Designing an antibody Fv against a Venturia AA9 lytic polysaccharide monooxygenase

The target, an AA9 family lytic polysaccharide monooxygenase from Venturia, has the sequence: MRGARLLAVAVGLLFHGAQSHYRFHQLVINDNKEDKHQYVRPSTNLNFPIITAVTAGGKVTWNADVKVYHQGPVAIYMTKVDNATAADGSTKWFKIKEIGPSFSSKGGDWKEAMQDDFEVQIPKCIPAGEYLMRIEQIAIHVPGIPPQFHVACAQLGVFGIGKELPPDSHLVKIPEVHSKGHEGFTVNIFQNFRSYRMPGPPVWSC

The starting Fv, numbered sequentially along each chain, is: VH: QVQLQQSGAELVRPGTSVKISCKASGYTSTIYKMGWVKQRPGHGLEWIGDIRVYAGLTNYNEKFKGKATLTADTSSSTAYMQLSSLTSEDSAVYFCATTRGWDQYWGQGTTLTVSS VL: DIQMTQSSSSFSVSLGDRTTITCKASEDVYKLLAWFQQKPGNAPRLLISGASTLQTGVPSRFSGSGSGKDYTLSITSLQTEDVATYYCQQSLGRTSTFGGGTKLEIK

Predicted structure:
Amino acid sequence: MRGARLLAVAVGLLFHGAQSHYRFHQLVINDNKEDKHQYVRPSTNLNFPIITAVTAGGKVTWNADVKVYHQGPVAIYMTKVDNATAADGSTKWFKIKEIGPSFSSKGGDWKEAMQDDFEVQIPKCIPAGEYLMRIEQIAIHVPGIPPQFHVACAQLGVFGIGKELPPDSHLVKIPEVHSKGHEGFTVNIFQNFRSYRMPGPPVWSC
Amino acid sequence: QVQLQQSGAELVRPGTSVKISCKASGYTSTIYKMGWVKQRPGHGLEWIGDIRVYAGLTNYNEKFKGKATLTADTSSSTAYMQLSSLTSEDSAVYFCATTRGWDQYWGQGTTLTVSS
Amino acid sequence: DIQMTQSSSSFSVSLGDRTTITCKASEDVYKLLAWFQQKPGNAPRLLISGASTLQTGVPSRFSGSGSGKDYTLSITSLQTEDVATYYCQQSLGRTSTFGGGTKLEIK
């Protein structure tokens, strides 16, 4: 039984870039403005010609096409860019939301990540301008193999009057922040799982 | 919080079509997906399908492909299910339901009677 | 499609007793499993999501457990208002399935 599942996992790894179990394919503007279908980049490396308008302090929701079902952290990041349709994601990112495990006597479980809609508030204090937003879910459900990254990127035009950006302590480069040896990627969640160190910087808020 | 109000009971003839509505009120900007469920008298619950209301993307139970058509109108916060080529087997109570995070909301049900 | 089997179609139990309702999936559903209560004339009510997460407003005498293919709903200290039909539902992937239901009756 495990041998057959290991073969399926190996086949899945060979097709990782073409076969995602769940995709964050849609971003919705929650504010009572018009319902807009935000254009999500086909991948984090492929730009899209359209920028979605949002209000600083407004709420947006990432939708996955099916529910997240593999164990692992979720994080949402933003980065300010000069041109969201052309940006390559090389500017520094700040985290605005994360979902870690809930712990019980049985260990840790990402119960709060087992959904298909992920709401987040745009920080009210950030300057108007163009941004990328990234959602990532890092599946760590198979010990001993590299984690699976489920990521999507959206292109935002932020309106507002804010003038505050995160300090250097909350700014990181992606993918560089996700070192292969980070304990959050190598932990065996089936064995003495009592604590978890979230990958990336702390969540920044105004 | 969300409230779902379904259209009223229908009595129709075999071979016709019917369109059942499900109108959301309250904090409707948080509704991203609407599901539909069939329950025949004396039977259990049967998932028909769902629709991602902003994208119009649908997923159907294979049994209901060709029978049910799911649509939505976000401007009126209303989801629709059309049932076609009605037979007596389509007589049932139909529910709409939606999920936001861990919360779930159900309509009151629409009774459909298909009678010659 | 993933088949969901509830092994008993009905139980007769005494007030105050503990009862357990089981649900078996034809394949691993990764704890994407919900339990519903339905009383005649009403829409279903969500009790448990994610196999074990109790919904707000649901009494603590309800609990859920399980993983892989095997899931249970437990009701301790049964009350009269717990007389209902109970359904499990899986929501893995693009489709969803309910179990056949288990009717709970008072002796």
């Amino acid at each position: 039984m495990r041998g057959a599942r290991l073969l399926a996992v190996a086949v899945g790894l060979l097709f990782h870039g073409a076969q995602s179990h769940y995709r964050f394919h849609q971003l919705v503007i929650n504010d009572n403005k018009e319902d807009k279908h935000q254009y999500v980049r086909p991948s984090t490396n492929l730009n899209f010609p359209i920028i979605t308008a949002v209000t600083a302090g407004g709420k947006v929701t990432w939708n996955a096409d099916v529910k997240v079902y593999h164990q692992g952290p979720v994080a949402i990041y933003m980065t300010k860019v000069d041109n969201a349709t052309a940006a390559d994601g090389s500017t520094k990112w700040f985290k605005i939301k994360e979902i870690g495990p809930s712990f019980s006597s049985k260990g840790g479980d990402w119960k709060e990540a087992m959904q298909d809609d992920f709401e987040v508030q745009i920080p009210k204090c950030i300057p108007a301008g163009e941004y990328l937003m990234r959602i990532e879910q890092i599946a760590i459900h198979v010990p001993g193999i590299p984690p699976q990254f489920h990521v999507a990127c959206a292109q935002l035009g932020v309106f507002g009057i804010g003038k505050e950006l995160p300090p250097d302590s909350h700014l990181v480069k992606i993918p560089e922040v996700h070192s292969k040896g980070h304990e959050g990627f190598t932990v065996n969640i089936f064995q003495n799982f009592r604590s978890y160190r979230m990958p990336g910087p702390p969540v920044w808020s105004c | 919080q969300v409230q779902l109000q379904q259209s009223g009971a229908e009595l129709v003839r075999p071979g016709t079509s019917v369109k059942i509505s499900c109108k959301a009120s309250g904090y409707t900007s948080t509704i991203y997906k609407m599901g539909w469920v069939k329950q025949r008298p004396g039977h259990g619950l049967e998932w028909i399908g769902d629709i991602r209301v902003y994208a119009g993307l649908t997923n159907y139970n294979e049994k209901f492909k060709g029978k049910a058509t799911l649509t939505a109108d976000t401007s009126s916060s209303t989801a629709y299910m059309q049932l076609s080529s009605l037979t007596s087997e389509d007589s049932a109570v139909y529910f709409c339901a939606t999920t936001r995070g861990w919360d779930q909301y159900w309509g009151q049900g629409t009774t459909l009677t298909v009678s010659s | 499609d993933i088949q969901m089997t509830q092994s008993s179609s009905s139980f007769s139990v005494s007030l105050g007793d503990r009862t357990t309702i089981t649900c078996k999936a034809s394949e691993d559903v990764y704890k994407l499993l919900a339990w519903f209560q339905q009383k005649p004339g009403n829409a279903p009510r969500l009790l448990i999501s994610g196999a074990s997460t109790l919904q707000t407003g649901v009494p603590s005498r309800f609990s859920g457990s399980g993983s892989g293919k095997d899931y249970t709903l437990s009701i301790t200290s049964l009350q009269t208002e717990d007389v209902a039909t109970y359904y499990c539902q899986q929501s893995l992937g693009r489709t969803s399935t309910f179990g056949g239901g288990t009717k709970l009756e008072i002796k």

All structures and effects described here are computed predictions, and none has been confirmed by experiment.

The first candidate combines heavy-chain Tyr54Lys with light-chain Ser52Tyr and Ser91Asn, and predicted binding is greatly reduced. In the starting design, Tyr54 in CDR-H2 lies against target Val28 and Asp35, Ser52 hydrogen-bonds to target Lys111, and Ser91 rests on target Lys67. The candidate cannot be placed reliably, so the responsible replacement is unknown.

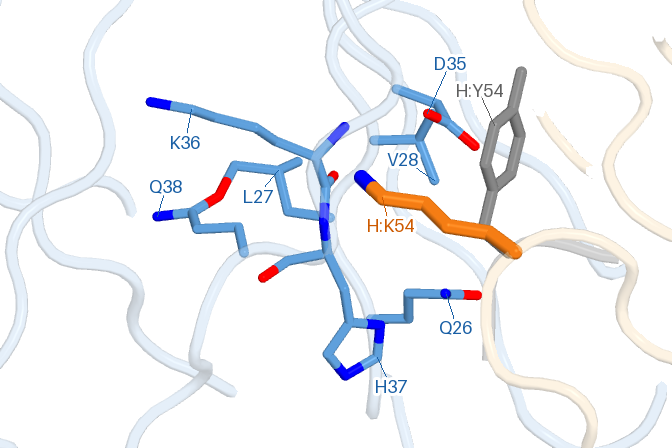
Heavy-chain Tyr54Lys is overlaid on the earlier pose near target Val28 and Asp35, with the old side chain gray, the new one orange and target residues blue. Each close-up shows one of several predicted models, with close polar atoms joined by dashes; the text counts only contacts that most of the models share.

With heavy-chain Ser29Glu and Arg52Ala and light-chain Ser52Ala, computed binding goes down. Heavy-chain Arg52 originally forms a salt bridge with target Asp116 and a hydrogen bond to the Ala64 backbone, while Ser29 only grazes target Asn30. Alanine can reproduce neither the arginine's bonds nor the light-chain serine's bond to Lys111. This may explain the loss, although no dependable pose emerges.

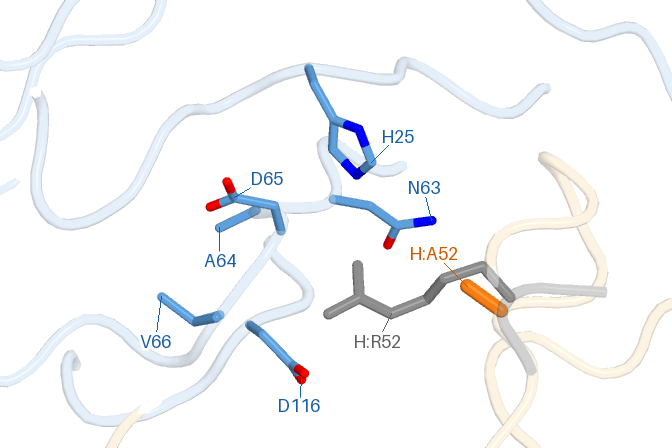
Heavy-chain Arg52Ala is overlaid on the earlier pose near target Ala64 and Asp116.

Heavy-chain Tyr32Arg, Gly101Asn and Trp102Tyr together improve predicted binding, and this candidate becomes the running best. Tyr32 in CDR-H1 contacts target Val28, Asn30 and Thr61, whereas arginine reaches the acidic pair Asp117 and Glu119 and forms salt bridges. In CDR-H3, Tyr102 preserves the packing on target Lys111 and Glu112, and position 101 still only brushes Gln115. Light-chain Ser52 loses its hydrogen bond. Charge pairing is a plausible source of the gain, but the replacements are not separated.

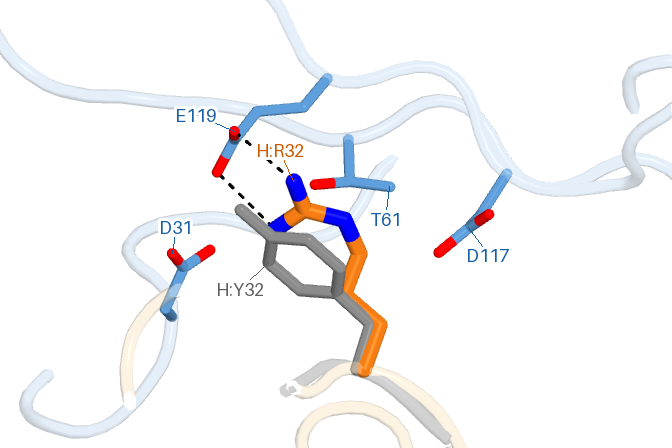
Heavy-chain Tyr32Arg is shown near target Thr61, Asp117 and Glu119, with the old binder overlaid on the new pose.

The calculation favors the combination of heavy-chain Val53Leu with light-chain Thr53Asn and Ser91Asp, and all three are carried forward. Asp91 in CDR-L3 pairs with target Lys67 through a salt bridge and a backbone hydrogen bond, where serine offers hydrogen bonding without charge. Light-chain position 53 trades target Lys111 for a hydrogen bond to Asp109, and heavy-chain position 53 remains without a steady contact. The pose also shifts: heavy-chain Arg52 releases target Ala64, while Tyr54 gains packing on Asn30 and Thr61 and a backbone bond to Asp31. The benefit may therefore be spread across the interface.

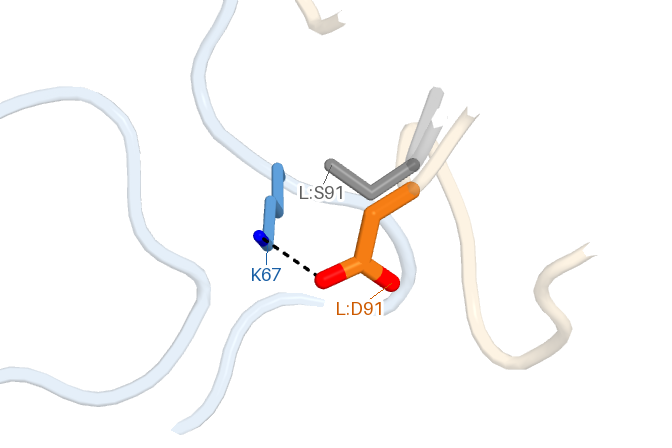
Light-chain Ser91Asp is shown beside target Lys67.

Light-chain Arg94Pro alone has a positive predicted effect and joins the running best. Arg94, initially paired with target Asp65, by now hardly reaches it, and proline only skims Asp65 and Val66. Heavy-chain Arg32 gains packing on target Asp117. The local contacts explain little, though proline may stiffen CDR-L3 in a useful shape.

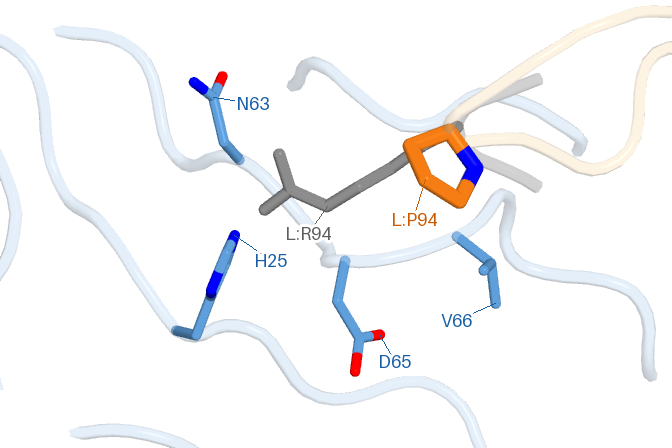
Light-chain Arg94Pro is shown near target Asp65 and Val66.

A candidate carrying heavy-chain Thr99Arg and light-chain Tyr30Glu and Gly93Asp is markedly inferior by the score. Thr99 has no stable target contact, but arginine brings a positive charge close to target Lys67. Glu30 still lies on target Tyr69, and Asp93 loses glycine's faint contact with Val66. Light-chain Leu92 also loses its backbone hydrogen bond to Lys67. Repulsion and a disturbed backbone pairing probably outweigh new packing between heavy-chain Asn101 and target Met114.

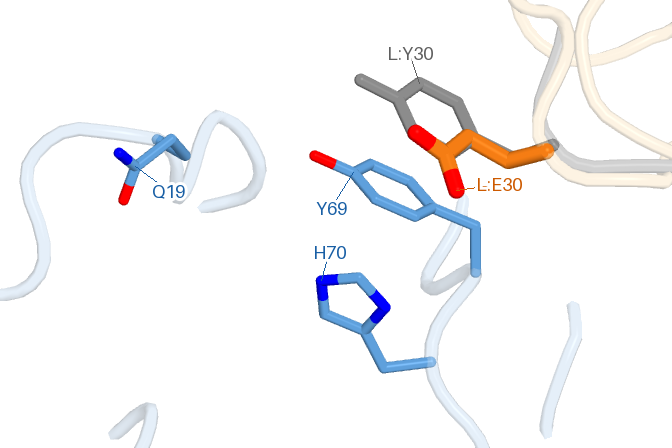
Light-chain Tyr30Glu is shown beside target Tyr69.

Light-chain Leu92Asp sharply reduces predicted binding. Leucine packs against target Val66 and Tyr69 while its backbone bonds to that of Lys67. With aspartate, no reliable pose is found. This single replacement suggests that the largely nonpolar site tolerates a carboxylate poorly, despite the neighboring lysine.

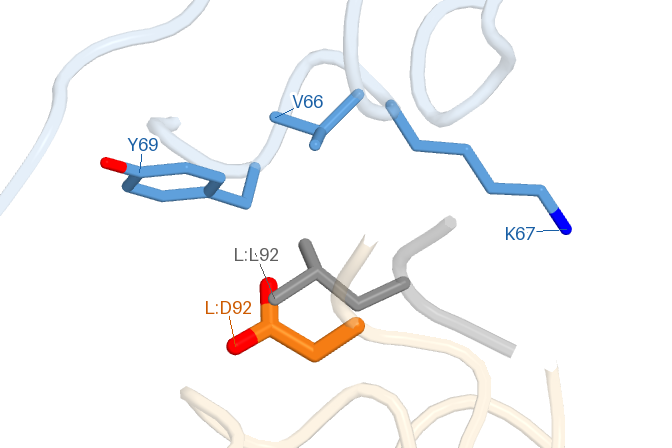
Light-chain Leu92Asp is overlaid on the earlier pose beside target Val66, Lys67 and Tyr69.

Heavy-chain Arg52His, Leu57Gln and Asn101Asp are strongly disfavored by the calculation. Histidine, shorter and mostly uncharged, loses the salt bridge to target Asp116. Gln57 turns a marginal contact into a hydrogen bond with target Asn63, and Asp101 adds a salt bridge to Lys67. However, the pose moves, and heavy-chain Tyr54 loses target Val28, Asp31 and Thr61. The new polar bonds apparently cannot repay these losses.

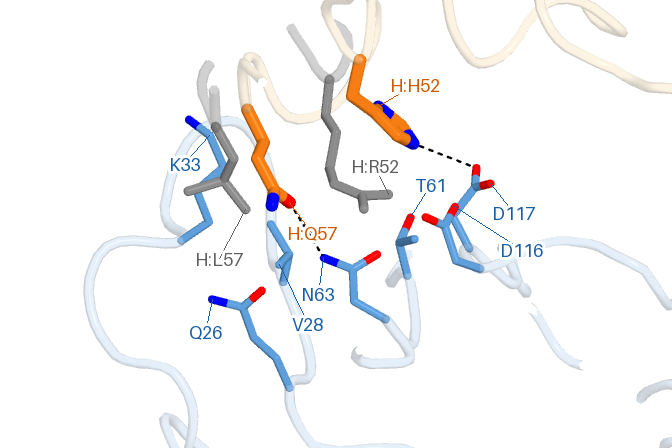
Heavy-chain Leu57Gln and Arg52His are shown near target Thr61, Asn63, Asp116 and Asp117.

Computed binding goes down steeply with heavy-chain Tyr54Leu and Tyr102Arg and light-chain Asn53Ser. Tyr54 covers target Val28, Asn30 and Thr61 and hydrogen-bonds to Asp31 and Asn63, but leucine retains only Asn30. Arg102 exchanges packing on target Lys111 for a salt bridge to Glu112, and light-chain position 53 stays peripheral. Losing tyrosine's broad ring and hydroxyl at position 54 is a likely contributor.

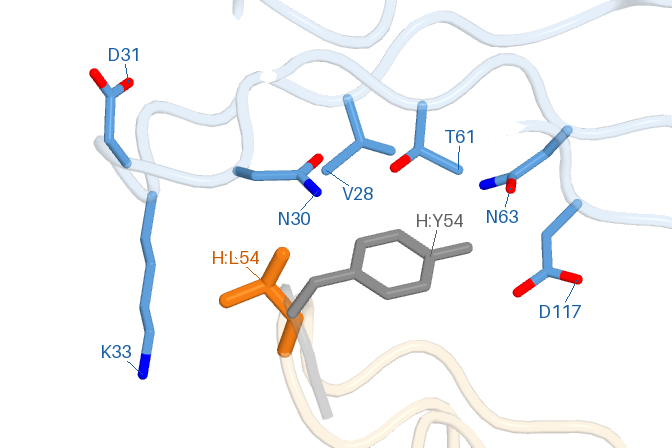
Heavy-chain Tyr54Leu is shown among target Val28, Asn30, Asp31, Thr61 and Asn63.

For heavy-chain Tyr102Asn with light-chain Tyr30Ile and Leu32Tyr, the predicted effect is negative. In CDR-L1, Ile30 still packs on target Tyr69, and Tyr32 keeps leucine's contacts with Lys67 and Tyr69 while adding a hydrogen bond to the Val68 backbone. Asn102, however, loses target Lys111, suggesting that a short polar side chain cannot replace a ring lying against the lysine.

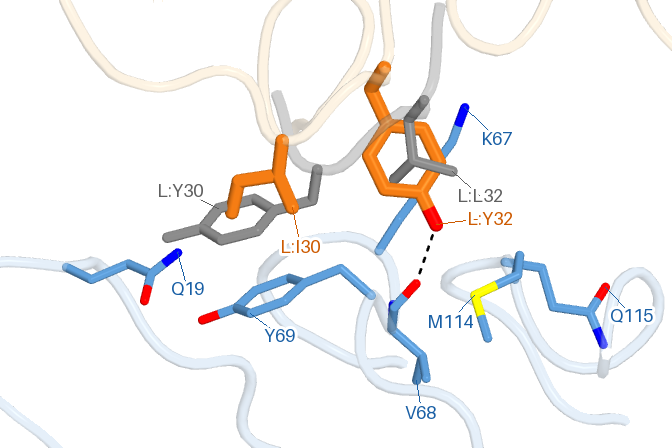
Light-chain Leu32Tyr and Tyr30Ile are shown near target Lys67, Val68 and Tyr69.

Heavy-chain Arg32Thr by itself is inferior by the score. In the running best, arginine hydrogen-bonds to target Gln115 and both packs and pairs with Asp117. Threonine scarcely reaches Asp117. This isolated comparison supports a long, positive side chain beside the acidic patch.

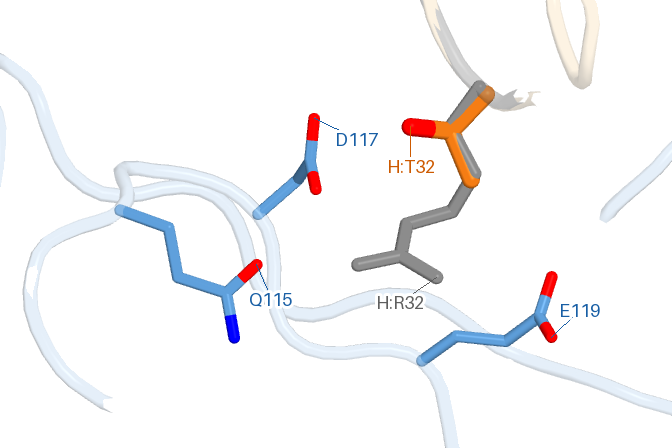
Heavy-chain Arg32Thr is shown near target Gln115, Asp117 and Glu119.

Predicted binding is much reduced by heavy-chain Tyr54Ala and Ala55Arg together with light-chain Tyr30Gln. Alanine gives up the whole Tyr54 network, although Arg55 now packs on target Val28 and Asp35 and bonds to the Asn32 backbone. Gln30 keeps the contact with target Tyr69. The pose shifts, and heavy-chain Arg32 trades target Gln115 and its Asp117 salt bridge for Glu119. A neighboring arginine seems unable to stand in for the tyrosine.

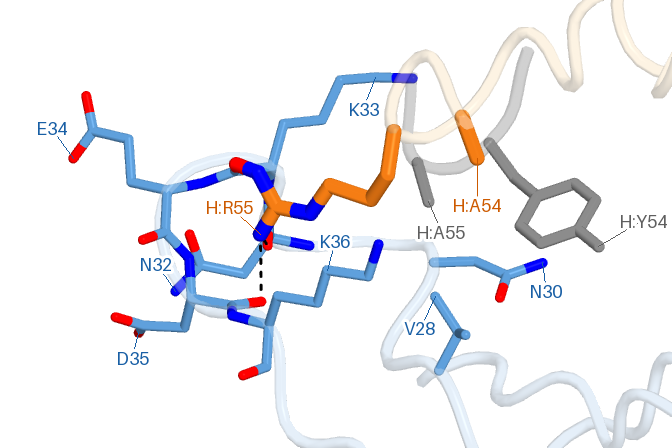
Heavy-chain Tyr54Ala and Ala55Arg are shown near target Val28, Asn32, Lys33 and Asp35.

The calculation disfavors heavy-chain Tyr102Ser combined with light-chain Tyr30Phe and Gly93Leu. Phe30 preserves packing on target Tyr69, and Leu93 adds packing on Val66. Ser102, like asparagine before it, loses target Lys111, and heavy-chain Arg32 again slips toward Glu119. The recurring loss at position 102 points to the ring's value without isolating it.

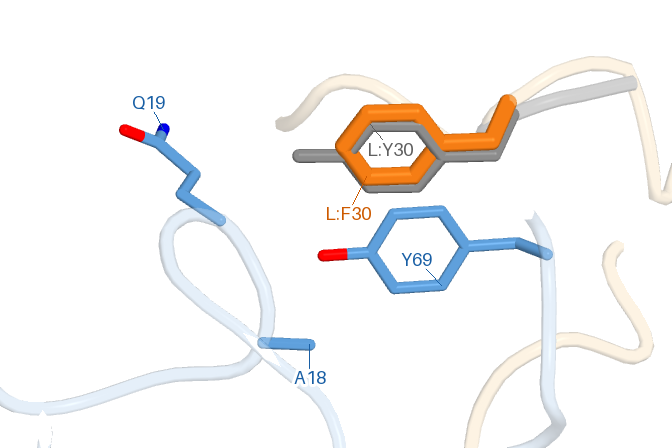
Light-chain Tyr30Phe is shown beside target Tyr69.

Light-chain Asp91Gln leaves predicted binding essentially unchanged, and the running best keeps aspartate. The salt bridge to target Lys67 disappears while the backbone hydrogen bond remains. The negative charge thus appears dispensable, although heavy-chain Arg32 may compensate by exchanging target Gln115 for Thr61 and Glu119.

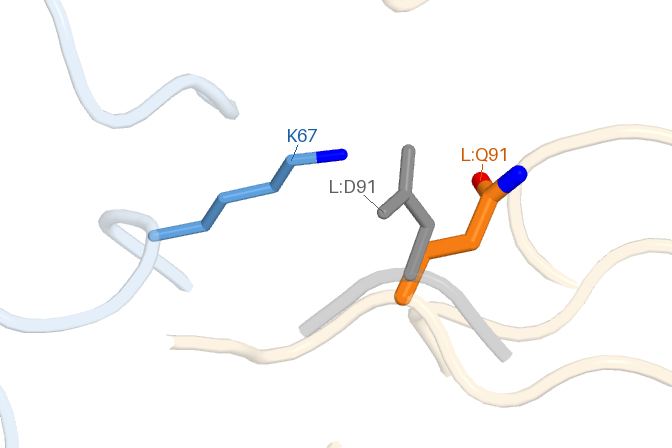
Light-chain Asp91Gln is shown beside target Lys67.

With heavy-chain Arg52Lys and Asn101Gln and light-chain Leu92Val, computed binding stays about level, and none is adopted. Lysine maintains the salt bridge to target Asp116, and position 101 remains out of contact. Valine loses the packing on target Val66 and Tyr69 but keeps the backbone bond to Lys67. The earlier failure of aspartate at position 92 may therefore owe more to its charge than to lost packing.

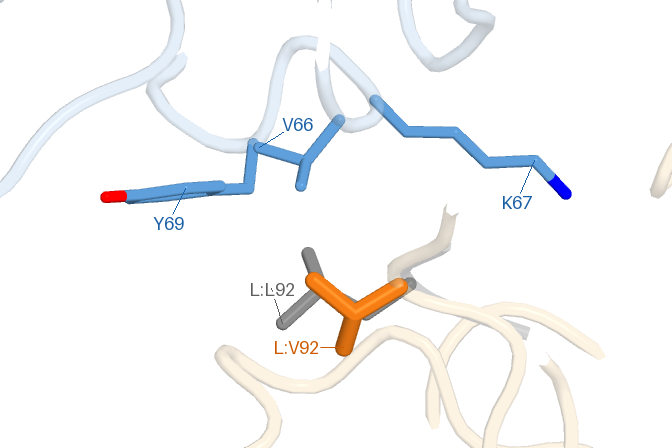
Light-chain Leu92Val is shown beside target Val66, Lys67 and Tyr69.

The best design overall carries heavy-chain Tyr32Arg, Val53Leu, Gly101Asn and Trp102Tyr and light-chain Thr53Asn, Ser91Asp and Arg94Pro. Its predicted binding is greatly improved over the start, with moderate confidence in the modelled interface. Its sequence is: VH: QVQLQQSGAELVRPGTSVKISCKASGYTSTIRKMGWVKQRPGHGLEWIGDIRLYAGLTNYNEKFKGKATLTADTSSSTAYMQLSSLTSEDSAVYFCATTRNYDQYWGQGTTLTVSS VL: DIQMTQSSSSFSVSLGDRTTITCKASEDVYKLLAWFQQKPGNAPRLLISGASNLQTGVPSRFSGSGSGKDYTLSITSLQTEDVATYYCQQDLGPTSTFGGGTKLEIK

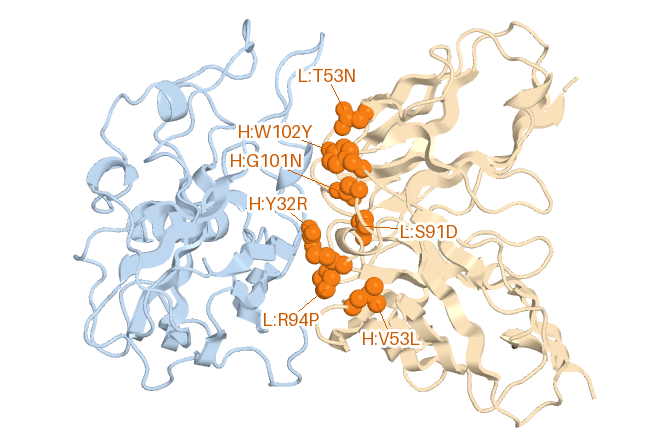
The final complex is shown with the target pale blue, the binder pale orange and side chains that differ from the start as orange spheres.

Against this target, the predictions favor long, positive side chains facing Asp116 and Asp117: heavy-chain Arg32, Lys33, and arginine or lysine at position 52. They also favor heavy-chain Tyr54 across target Val28, Asn30 and Thr61 and an aromatic ring at heavy-chain position 102 against Lys111, although neither position is varied alone.

On the light chain, the favored arrangement has backbone hydrogen bonds from positions 91 and 92 to target Lys67, with aspartate or glutamine at 91, a nonpolar residue at 92 and proline at 94. Light-chain Tyr30 and Leu32 cover target Tyr69. The calculation argues against a carboxylate at light-chain position 92 and a short side chain at heavy-chain position 32. More tentatively, it disfavors added positive charge near target Lys67 and new polar bonds gained at the expense of the Tyr54 contacts.